Biochemist: The target is an alpha-galactosidase from Strongyloidea: MSNDLRVIAPEFRRILLNRDVIAIDQDPLGRMGRLMAYMSGISIYVKSITPVYAYDTSFAIAMLNRRNRTNAVQLRLRNLGLTNGRGYLLKNLWSNTPVITVYPSHTLRLRVPATGASMYRAELIKPA

The starting binder is an antibody Fv, numbered sequentially along each chain: VH: QVQLQESGPGLVKPSQTLSLTCSFSGFPSPASMGFLGWIRQPSGKGLEWLAYILYKGNIDYNPSLKSRLTISKDTSKNQVSLKITSVTAADTAVYFCAREDNNLLDIWGQGTLVTVSS VL: DIQMTQSTSSLSASVGDRVTITCRASQRIGTSLAWYQQKPGKAVKLLIYYASVLYSGVPSRFSGSGSGTDYTLTISSLQQEDFATYFCQQIYDDPPTFGQGTKLEIK

A model of the two together, with the target as the first chain:
Amino acid sequence: MSNDLRVIAPEFRRILLNRDVIAIDQDPLGRMGRLMAYMSGISIYVKSITPVYAYDTSFAIAMLNRRNRTNAVQLRLRNLGLTNGRGYLLKNLWSNTPVITVYPSHTLRLRVPATGASMYRAELIKPA
Amino acid sequence: QVQLQESGPGLVKPSQTLSLTCSFSGFPSPASMGFLGWIRQPSGKGLEWLAYILYKGNIDYNPSLKSRLTISKDTSKNQVSLKITSVTAADTAVYFCAREDNNLLDIWGQGTLVTVSS
Amino acid sequence: DIQMTQSTSSLSASVGDRVTITCRASQRIGTSLAWYQQKPGKAVKLLIYYASVLYSGVPSRFSGSGSGTDYTLTISSLQQEDFATYFCQQIYDDPPTFGQGTKLEIK
Repeated sequence: MSNDLRVIAPEFRRILLNRDVIAIDQDPLGRMGRLMAYMSGISIYVKSITPVYAYDTSFAIAMLNRRNRTNAVQLRLRNLGLTNGRGYLLKNLWSNTPVITVYPSHTLRLRVPATGASMYRAELIKPA
Repeated sequence: QVQLQESGPGLVKPSQTLSLTCSFSGFPSPASMGFLGWIRQPSGKGLEWLAYILYKGNIDYNPSLKSRLTISKDTSKNQVSLKITSVTAADTAVYFCAREDNNLLDIWGQGTLVTVSS
Repeated sequence: DIQMTQSTSSLSASVGDRVTITCRASQRIGTSLAWYQQKPGKAVKLLIYYASVLYSGVPSRFSGSGSGTDYTLTISSLQQEDFATYFCQQIYDDPPTFGQGTKLEIK
């Protein structure tokens, strides 16, 4: 089905060879990614991953853009299932930038390249 | 460590084309370059975004200036370039190269002053 | 386009003072706001994102607040190195737009 990240167009194949993406696919939690939103020609998938604290997981977020122009999406994190008020460390899996801290009430505006993808790891912050 | 350095002509006469170059270094791969862009600041005024370019060549321009702007890249030279045609005194500004990641301008150059004067 | 307004163009303050700088958006932008520090001839520095989250390496004397349309940057005890121009940016929608800046000067 179109909800499975493993069923993607050939132009996204080098995403599957990225070590961070492979680690997300092989996460010991074993859960499948789900299509959580579709907007502006961009499909947004969310997968529960480790670490887990109590019943709250960390997440991976993947965005696939099939259009011929770069588009941006606005994503309220709570609407994607990121609801723990302690927050998440967000890592862009393509960039060499420091992780940033984000919270469920935040709305991320993320650009997805034409016919490309973006992928993020949102690690739930450890309880004190 | 990623670094950005602007270079430009210093002085340009009205009606000419202004050309700027941003040299970048320290990206682990071309894909990690992300969105590089140009932002300018006229003397005593606020910042104005001009354009972004992605490593694959995708381009986004400020709509109010789009007809006068051309952004391009040469990844073999680690450079992004901006041209502004038909300049006037209103184009006098400090020009910054900056990188956008997660909708944030997390890496900036030091800026280069360009003066448009007869 | 979303206009960002910093009504105060300059402030005078002394080392040790608590300083507040304000920014207003022309429409609701929620928490989609960043603060930057600018010194002449130097690279601009990101200080705060999503209105209140401190960027890595920024001293804890900096803080931000606000949602909706009205935002503040606070420096709790001003240091010598904090004399600079501060400007806000909305990160809500294209095109990215910036406040005019507030210059913080030594009294």

Where do they meet?

Structural biologist: Every complex here is a computed model, and every binding outcome is a prediction drawn from those models, not a measurement. The antibody covers several target strands and neighboring loops. Target R111 forms salt bridges with heavy-chain D60 and E100 and light-chain D94, which also pairs with target R109. Target I100 lies against heavy-chain N102 and L104 and light-chain Y49.

Biochemist: Say what heavy-chain L54Q does to the interaction with the target.

Structural biologist: Nothing notable; the predicted interaction holds. Leucine and glutamine both rest against target P113 from CDR-H2, suggesting that this contact does not require a hydrophobic side chain. The starting design remains the running best.

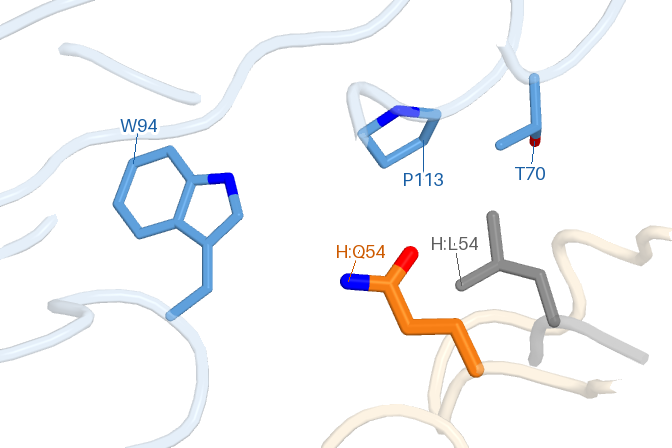
Heavy-chain L54Q is shown with the old side chain gray, the new one orange, and target T70, W94 and P113 blue. Here and below, any dashes link polar atoms that lie close in one sampled model; the text goes by what most predictions agree on, which may be fewer bonds.

Biochemist: What does heavy-chain F35W do to affinity?

Structural biologist: It raises predicted affinity, and this variant becomes the running best. In CDR-H1, phenylalanine lies against target T70 and R111. Tryptophan keeps those contacts and reaches target P113, so its larger ring probably fills the space better. Heavy-chain N58 also gains contact with target P113 and a hydrogen bond to the target A114 backbone, while heavy-chain P28 and E100 lose some packing.

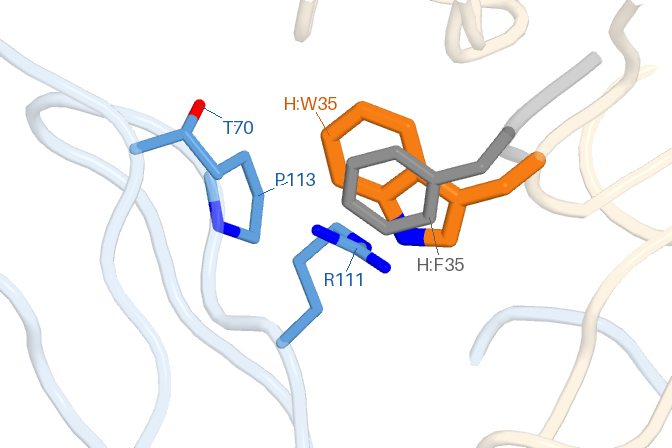
Heavy-chain F35W is shown with target T70, R111 and P113.

Biochemist: What happens to binding when the binder carries light-chain V53P?

Structural biologist: Binding is predicted to deteriorate, so valine stays. It sits in CDR-L2 against target Y103, whereas proline only grazes target T101. Farther away, heavy-chain N102 loses target I100, although light-chain Y55 picks up target P98 and heavy-chain P28 regains target N96. The lost packing and proline's constrained backbone may both contribute.

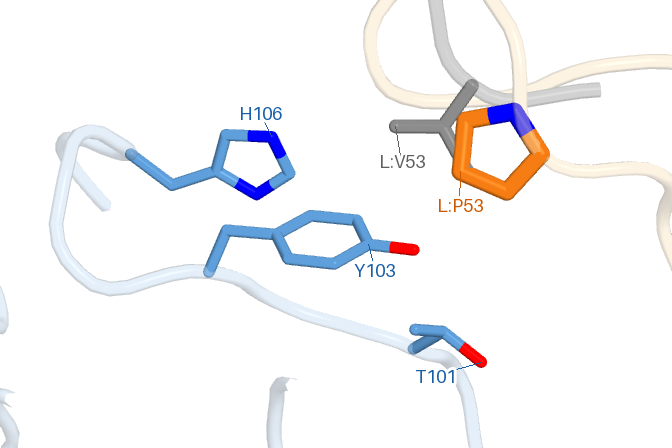
Light-chain V53P is shown with target T101, Y103 and H106.

Biochemist: Say what light-chain D94P does to the interaction.

Structural biologist: It greatly loosens the predicted interaction and is set aside. This CDR-L3 aspartate bridges to target R109 and R111. The proline variant cannot be placed reliably on the target, so its contacts are unknown. Proline removes a charge, but it also restricts the backbone, and a distorted loop may be the larger problem.

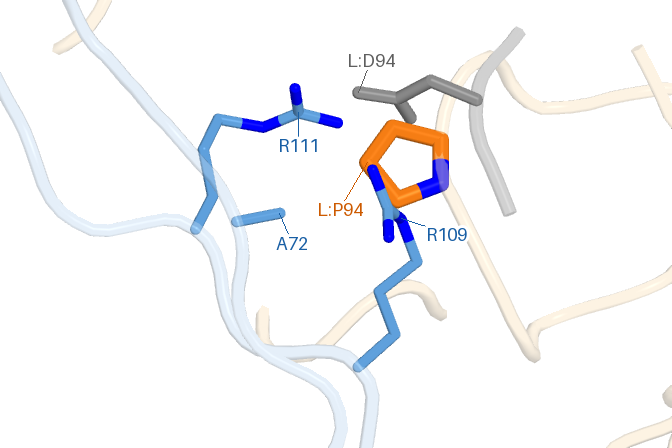
Light-chain D94P is laid onto the earlier design's pose, with target A72, R109 and R111.

Biochemist: What does light-chain Y50M do to affinity?

Structural biologist: It lowers modeled affinity, so tyrosine stays. Either side chain reaches from CDR-L2 to target H106 and L108, so the contacts alone do not explain the drop. A flat, rigid ring may fit there better than a flexible methionine.

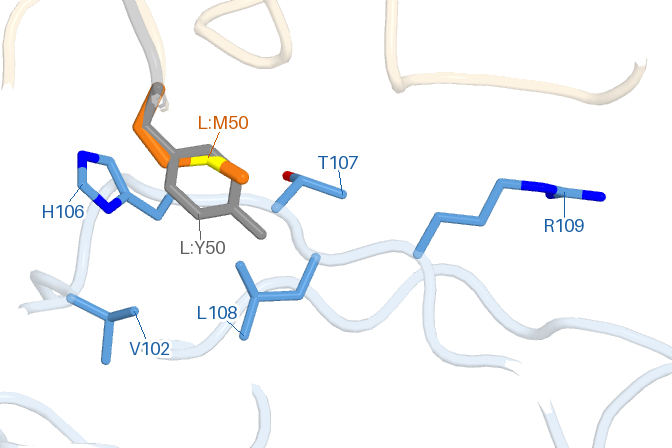
Light-chain Y50M is shown with target V102, H106, T107, L108 and R109.

Biochemist: What happens with heavy-chain N102S plus light-chain Y50N, Y92R and D93S?

Structural biologist: Predicted binding deteriorates sharply, and none of these is kept. In the running best, heavy-chain N102 touches target I100, light-chain Y50 meets target H106 and L108, light-chain Y92 engages target Q74, and light-chain D93 pairs with target R109. The variant has no dependable arrangement on the target. Losing aromatic surface and becoming more positive near an arginine could both hurt, but no single change can be blamed.

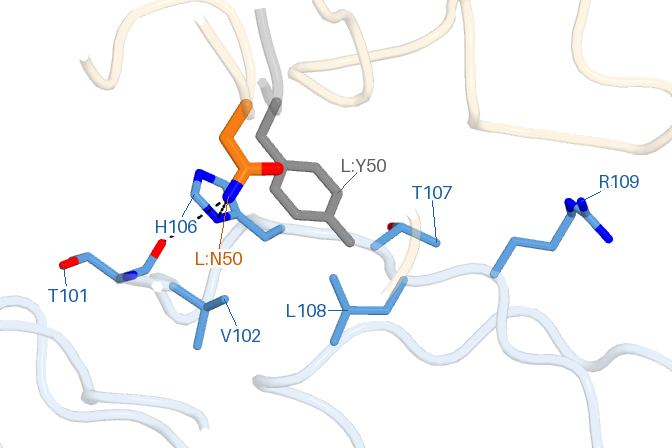
Light-chain Y50N is shown with target T101, V102, H106, T107, L108 and R109.

Biochemist: Say what light-chain Y50E does to the interaction.

Structural biologist: It loosens the computed interaction severely, and tyrosine again stays. The ring that covers target H106 and L108 is gone, and where glutamate would sit is uncertain. Methionine at least offers nonpolar surface, while burying a carboxylate beside leucine would probably be costly.

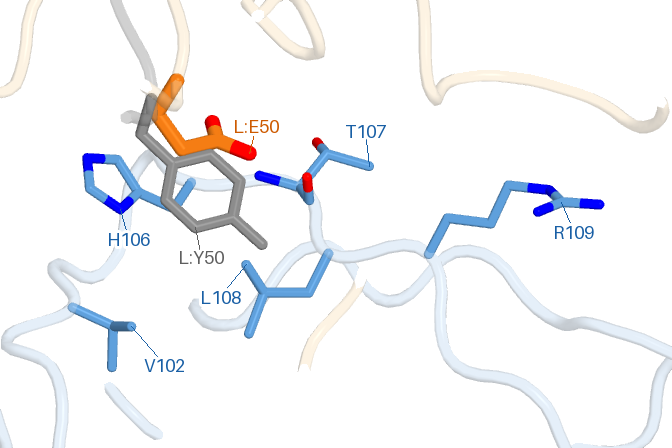
Light-chain Y50E is shown with target V102, H106, T107, L108 and R109.

Biochemist: What do heavy-chain S32G, D60T and R99E with light-chain V53Y do to affinity?

Structural biologist: They lower predicted affinity, leaving the running best unchanged. The antibody sits differently on the target. Heavy-chain position 60 trades its salt bridge with target R111 for a hydrogen bond to target Q74. Heavy-chain position 32, previously skimming target W94, S95 and T97, bonds through its backbone to target R111. Heavy-chain position 99 loses its faint touch on target T97, and light-chain position 53 moves from target Y103 to P98. With everything shifted, the individual effects cannot be separated.

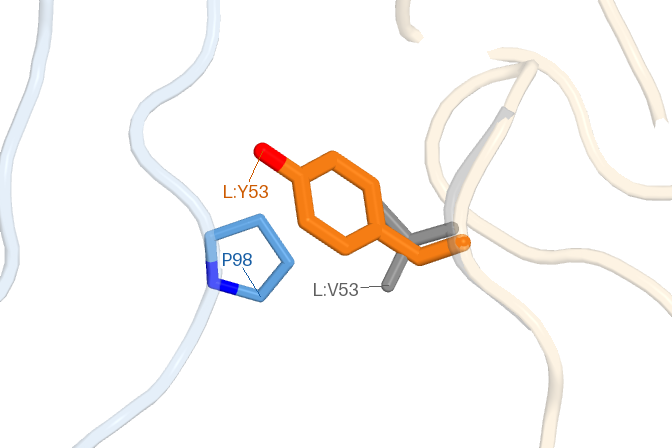
Light-chain V53Y is shown with target P98, with the old binder laid onto the new pose.

Biochemist: What happens to binding with heavy-chain D60T alone?

Structural biologist: It is predicted to deteriorate greatly, so aspartate stays. Threonine cannot replace the salt bridge from CDR-H2 to target R111, and no trustworthy placement emerges. That charge pair probably anchors this orientation; the previous variant may soften its loss by sitting differently.

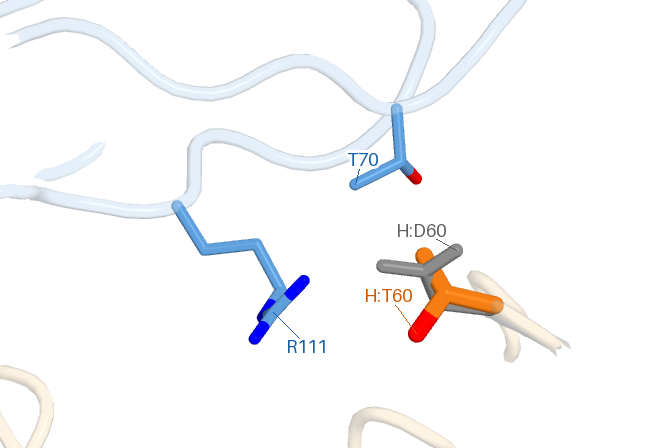
Heavy-chain D60T is laid onto the earlier design's pose, with target T70 and R111.

Biochemist: Say what light-chain S32R does to the interaction.

Structural biologist: It makes the modeled interaction much looser and is dropped. This CDR-L1 serine hydrogen-bonds to the backbone of target T107. The arginine variant's position is unresolved, but a long, positive side chain probably fits poorly where a small hydroxyl approaches the target so closely.

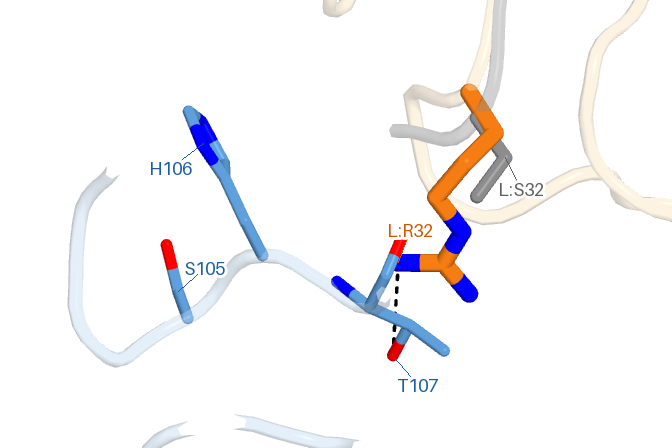
Light-chain S32R is shown with target S105, H106 and T107.

Biochemist: What does light-chain Y92F do to affinity?

Structural biologist: Nothing meaningful; predicted affinity holds steady, and the running best keeps tyrosine. Both residues lean on target Q74 and hydrogen-bond to it through the CDR-L3 backbone, so the hydroxyl seems dispensable. Heavy-chain W35 loses target P113 and heavy-chain N58 loses its bond to target A114, without evident cost.

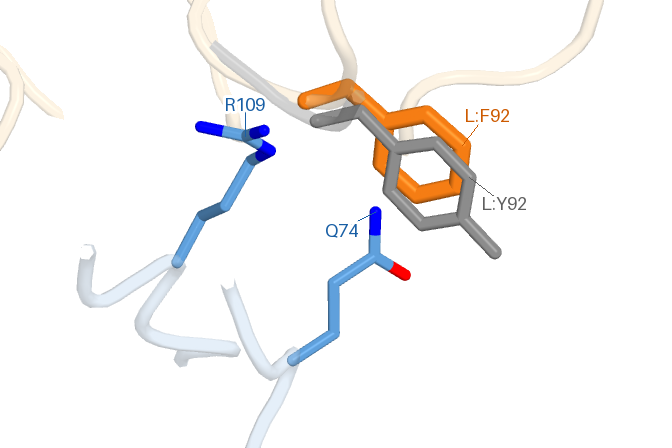
Light-chain Y92F is shown with target Q74 and R109.

Biochemist: What happens when the binder carries heavy-chain N102V?

Structural biologist: Binding is expected to improve, making this the running best. Asparagine in CDR-H3 contacts target I100, while valine contacts both target I100 and Y120. A compact hydrophobic side chain probably suits these neighbors better than an amide that needs hydrogen-bond partners.

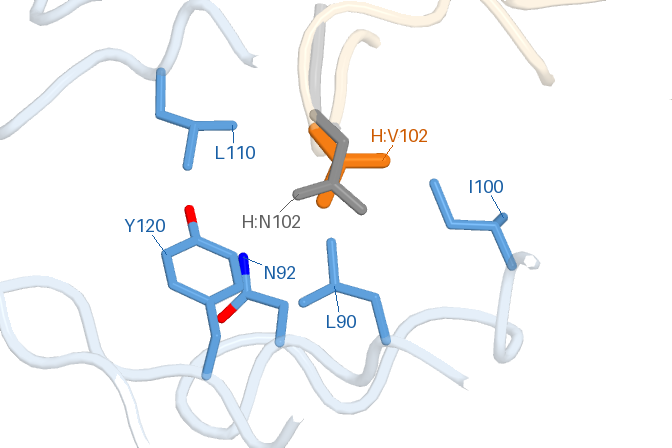
Heavy-chain N102V is shown with target L90, N92, I100, L110 and Y120.

Biochemist: Say what heavy-chain I59T does to the interaction.

Structural biologist: It tightens the predicted interaction and is carried forward. Isoleucine in CDR-H2 only brushes target T70. With threonine, the binder's backbone hydrogen-bonds to that residue, and heavy-chain D60 settles against it too. Since the bond comes from the backbone, the benefit may lie in how the loop sits.

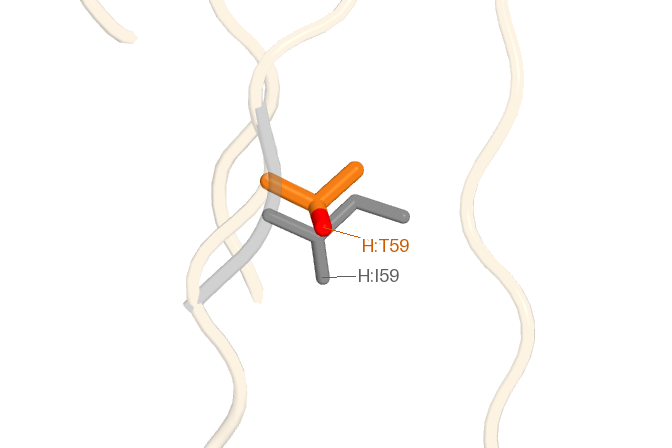
Heavy-chain I59T is shown with no target residue close enough to be drawn.

Biochemist: What do heavy-chain L54D, D101F and N103S with light-chain D94G do to affinity?

Structural biologist: Together they raise computed affinity, and this variant becomes the running best. Heavy-chain D101 hydrogen-bonds to target N92 and S95, whereas phenylalanine lies against target K91, P98, I100 and Y120. Beside it, heavy-chain V102 gives up target Y120 and gains target L108 and L110.

Heavy-chain S103 replaces packing against target R109 with a hydrogen bond to that residue's backbone. Light-chain G94 gives up the salt bridges to target R109 and R111, but bonds to the former through its own backbone. Heavy-chain D54 retains only a glancing contact with target P113. Broader nonpolar packing and backbone bonds may outweigh the losses, though no one change can take the credit.

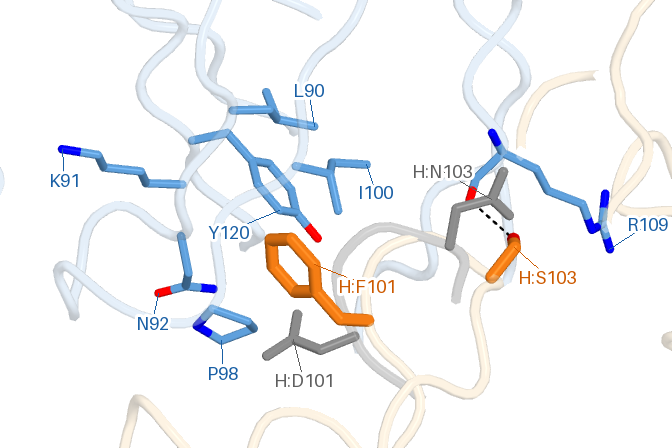
Heavy-chain D101F and N103S are shown with target L90, K91, N92, P98, I100, R109 and Y120.

Biochemist: What happens to binding with heavy-chain F101E?

Structural biologist: Predicted binding stays about level, so phenylalanine remains. Glutamate keeps target P98 but exchanges target K91, I100 and Y120 for N92 and S95, hydrogen-bonding to the serine. Heavy-chain R99 gains hydrogen bonds to target T97, while heavy-chain V102 loses target L90 and L108. Polar contacts seem to compensate for lost packing, so the ring appears optional.

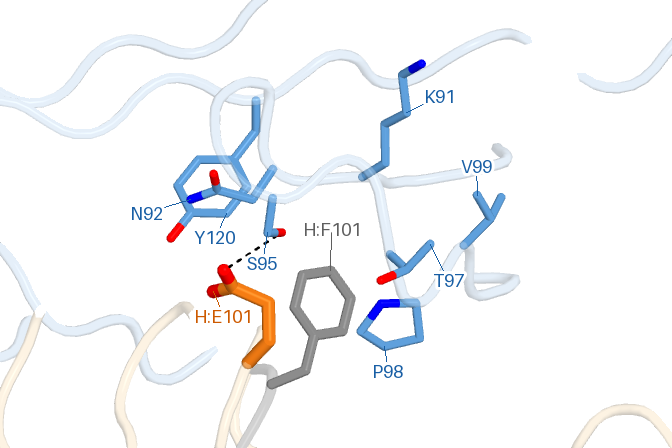
Heavy-chain F101E is shown with target K91, N92, S95, T97, P98, V99 and Y120.

Biochemist: Which design ranks best overall?

Structural biologist: The one with heavy-chain F35W, L54D, I59T, D101F, N102V and N103S, plus light-chain D94G. It is predicted to bind far better than the start, and its interface is modeled with confidence. Its sequence is: VH: QVQLQESGPGLVKPSQTLSLTCSFSGFPSPASMGWLGWIRQPSGKGLEWLAYIDYKGNTDYNPSLKSRLTISKDTSKNQVSLKITSVTAADTAVYFCAREFVSLLDIWGQGTLVTVSS VL: DIQMTQSTSSLSASVGDRVTITCRASQRIGTSLAWYQQKPGKAVKLLIYYASVLYSGVPSRFSGSGSGTDYTLTISSLQQEDFATYFCQQIYDGPPTFGQGTKLEIK

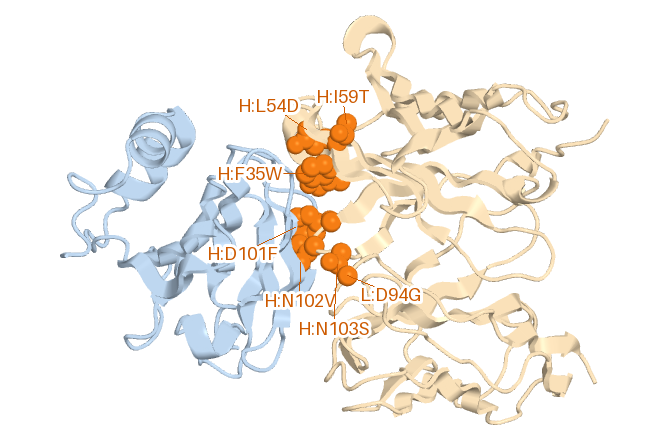
The whole final complex is shown with the target pale blue, the binder pale orange, and side chains that differ from the start as orange spheres.

Biochemist: What does this target want from a binder?

Structural biologist: Around target R111, the predictions favor aspartate at heavy-chain 60 and tryptophan at heavy-chain 35, with threonine at heavy-chain 59 by target T70. Heavy-chain E100 also pairs with that arginine, though no variant tests it. They favor a compact hydrophobic residue at heavy-chain 102 against target I100, tyrosine at light-chain 50 against target H106 and L108, valine at light-chain 53, and a small hydrogen-bonding side chain at light-chain 32.

Serine at heavy-chain 103 and glycine at light-chain 94 are supported only as part of a group. There is latitude at heavy-chain 54 and 101, and light-chain 92 accepts either tyrosine or phenylalanine. The predictions disfavor proline at light-chain 53 or 94, arginine at light-chain 32, removing the acid at heavy-chain 60, and replacing the ring at light-chain 50, especially with a negative charge.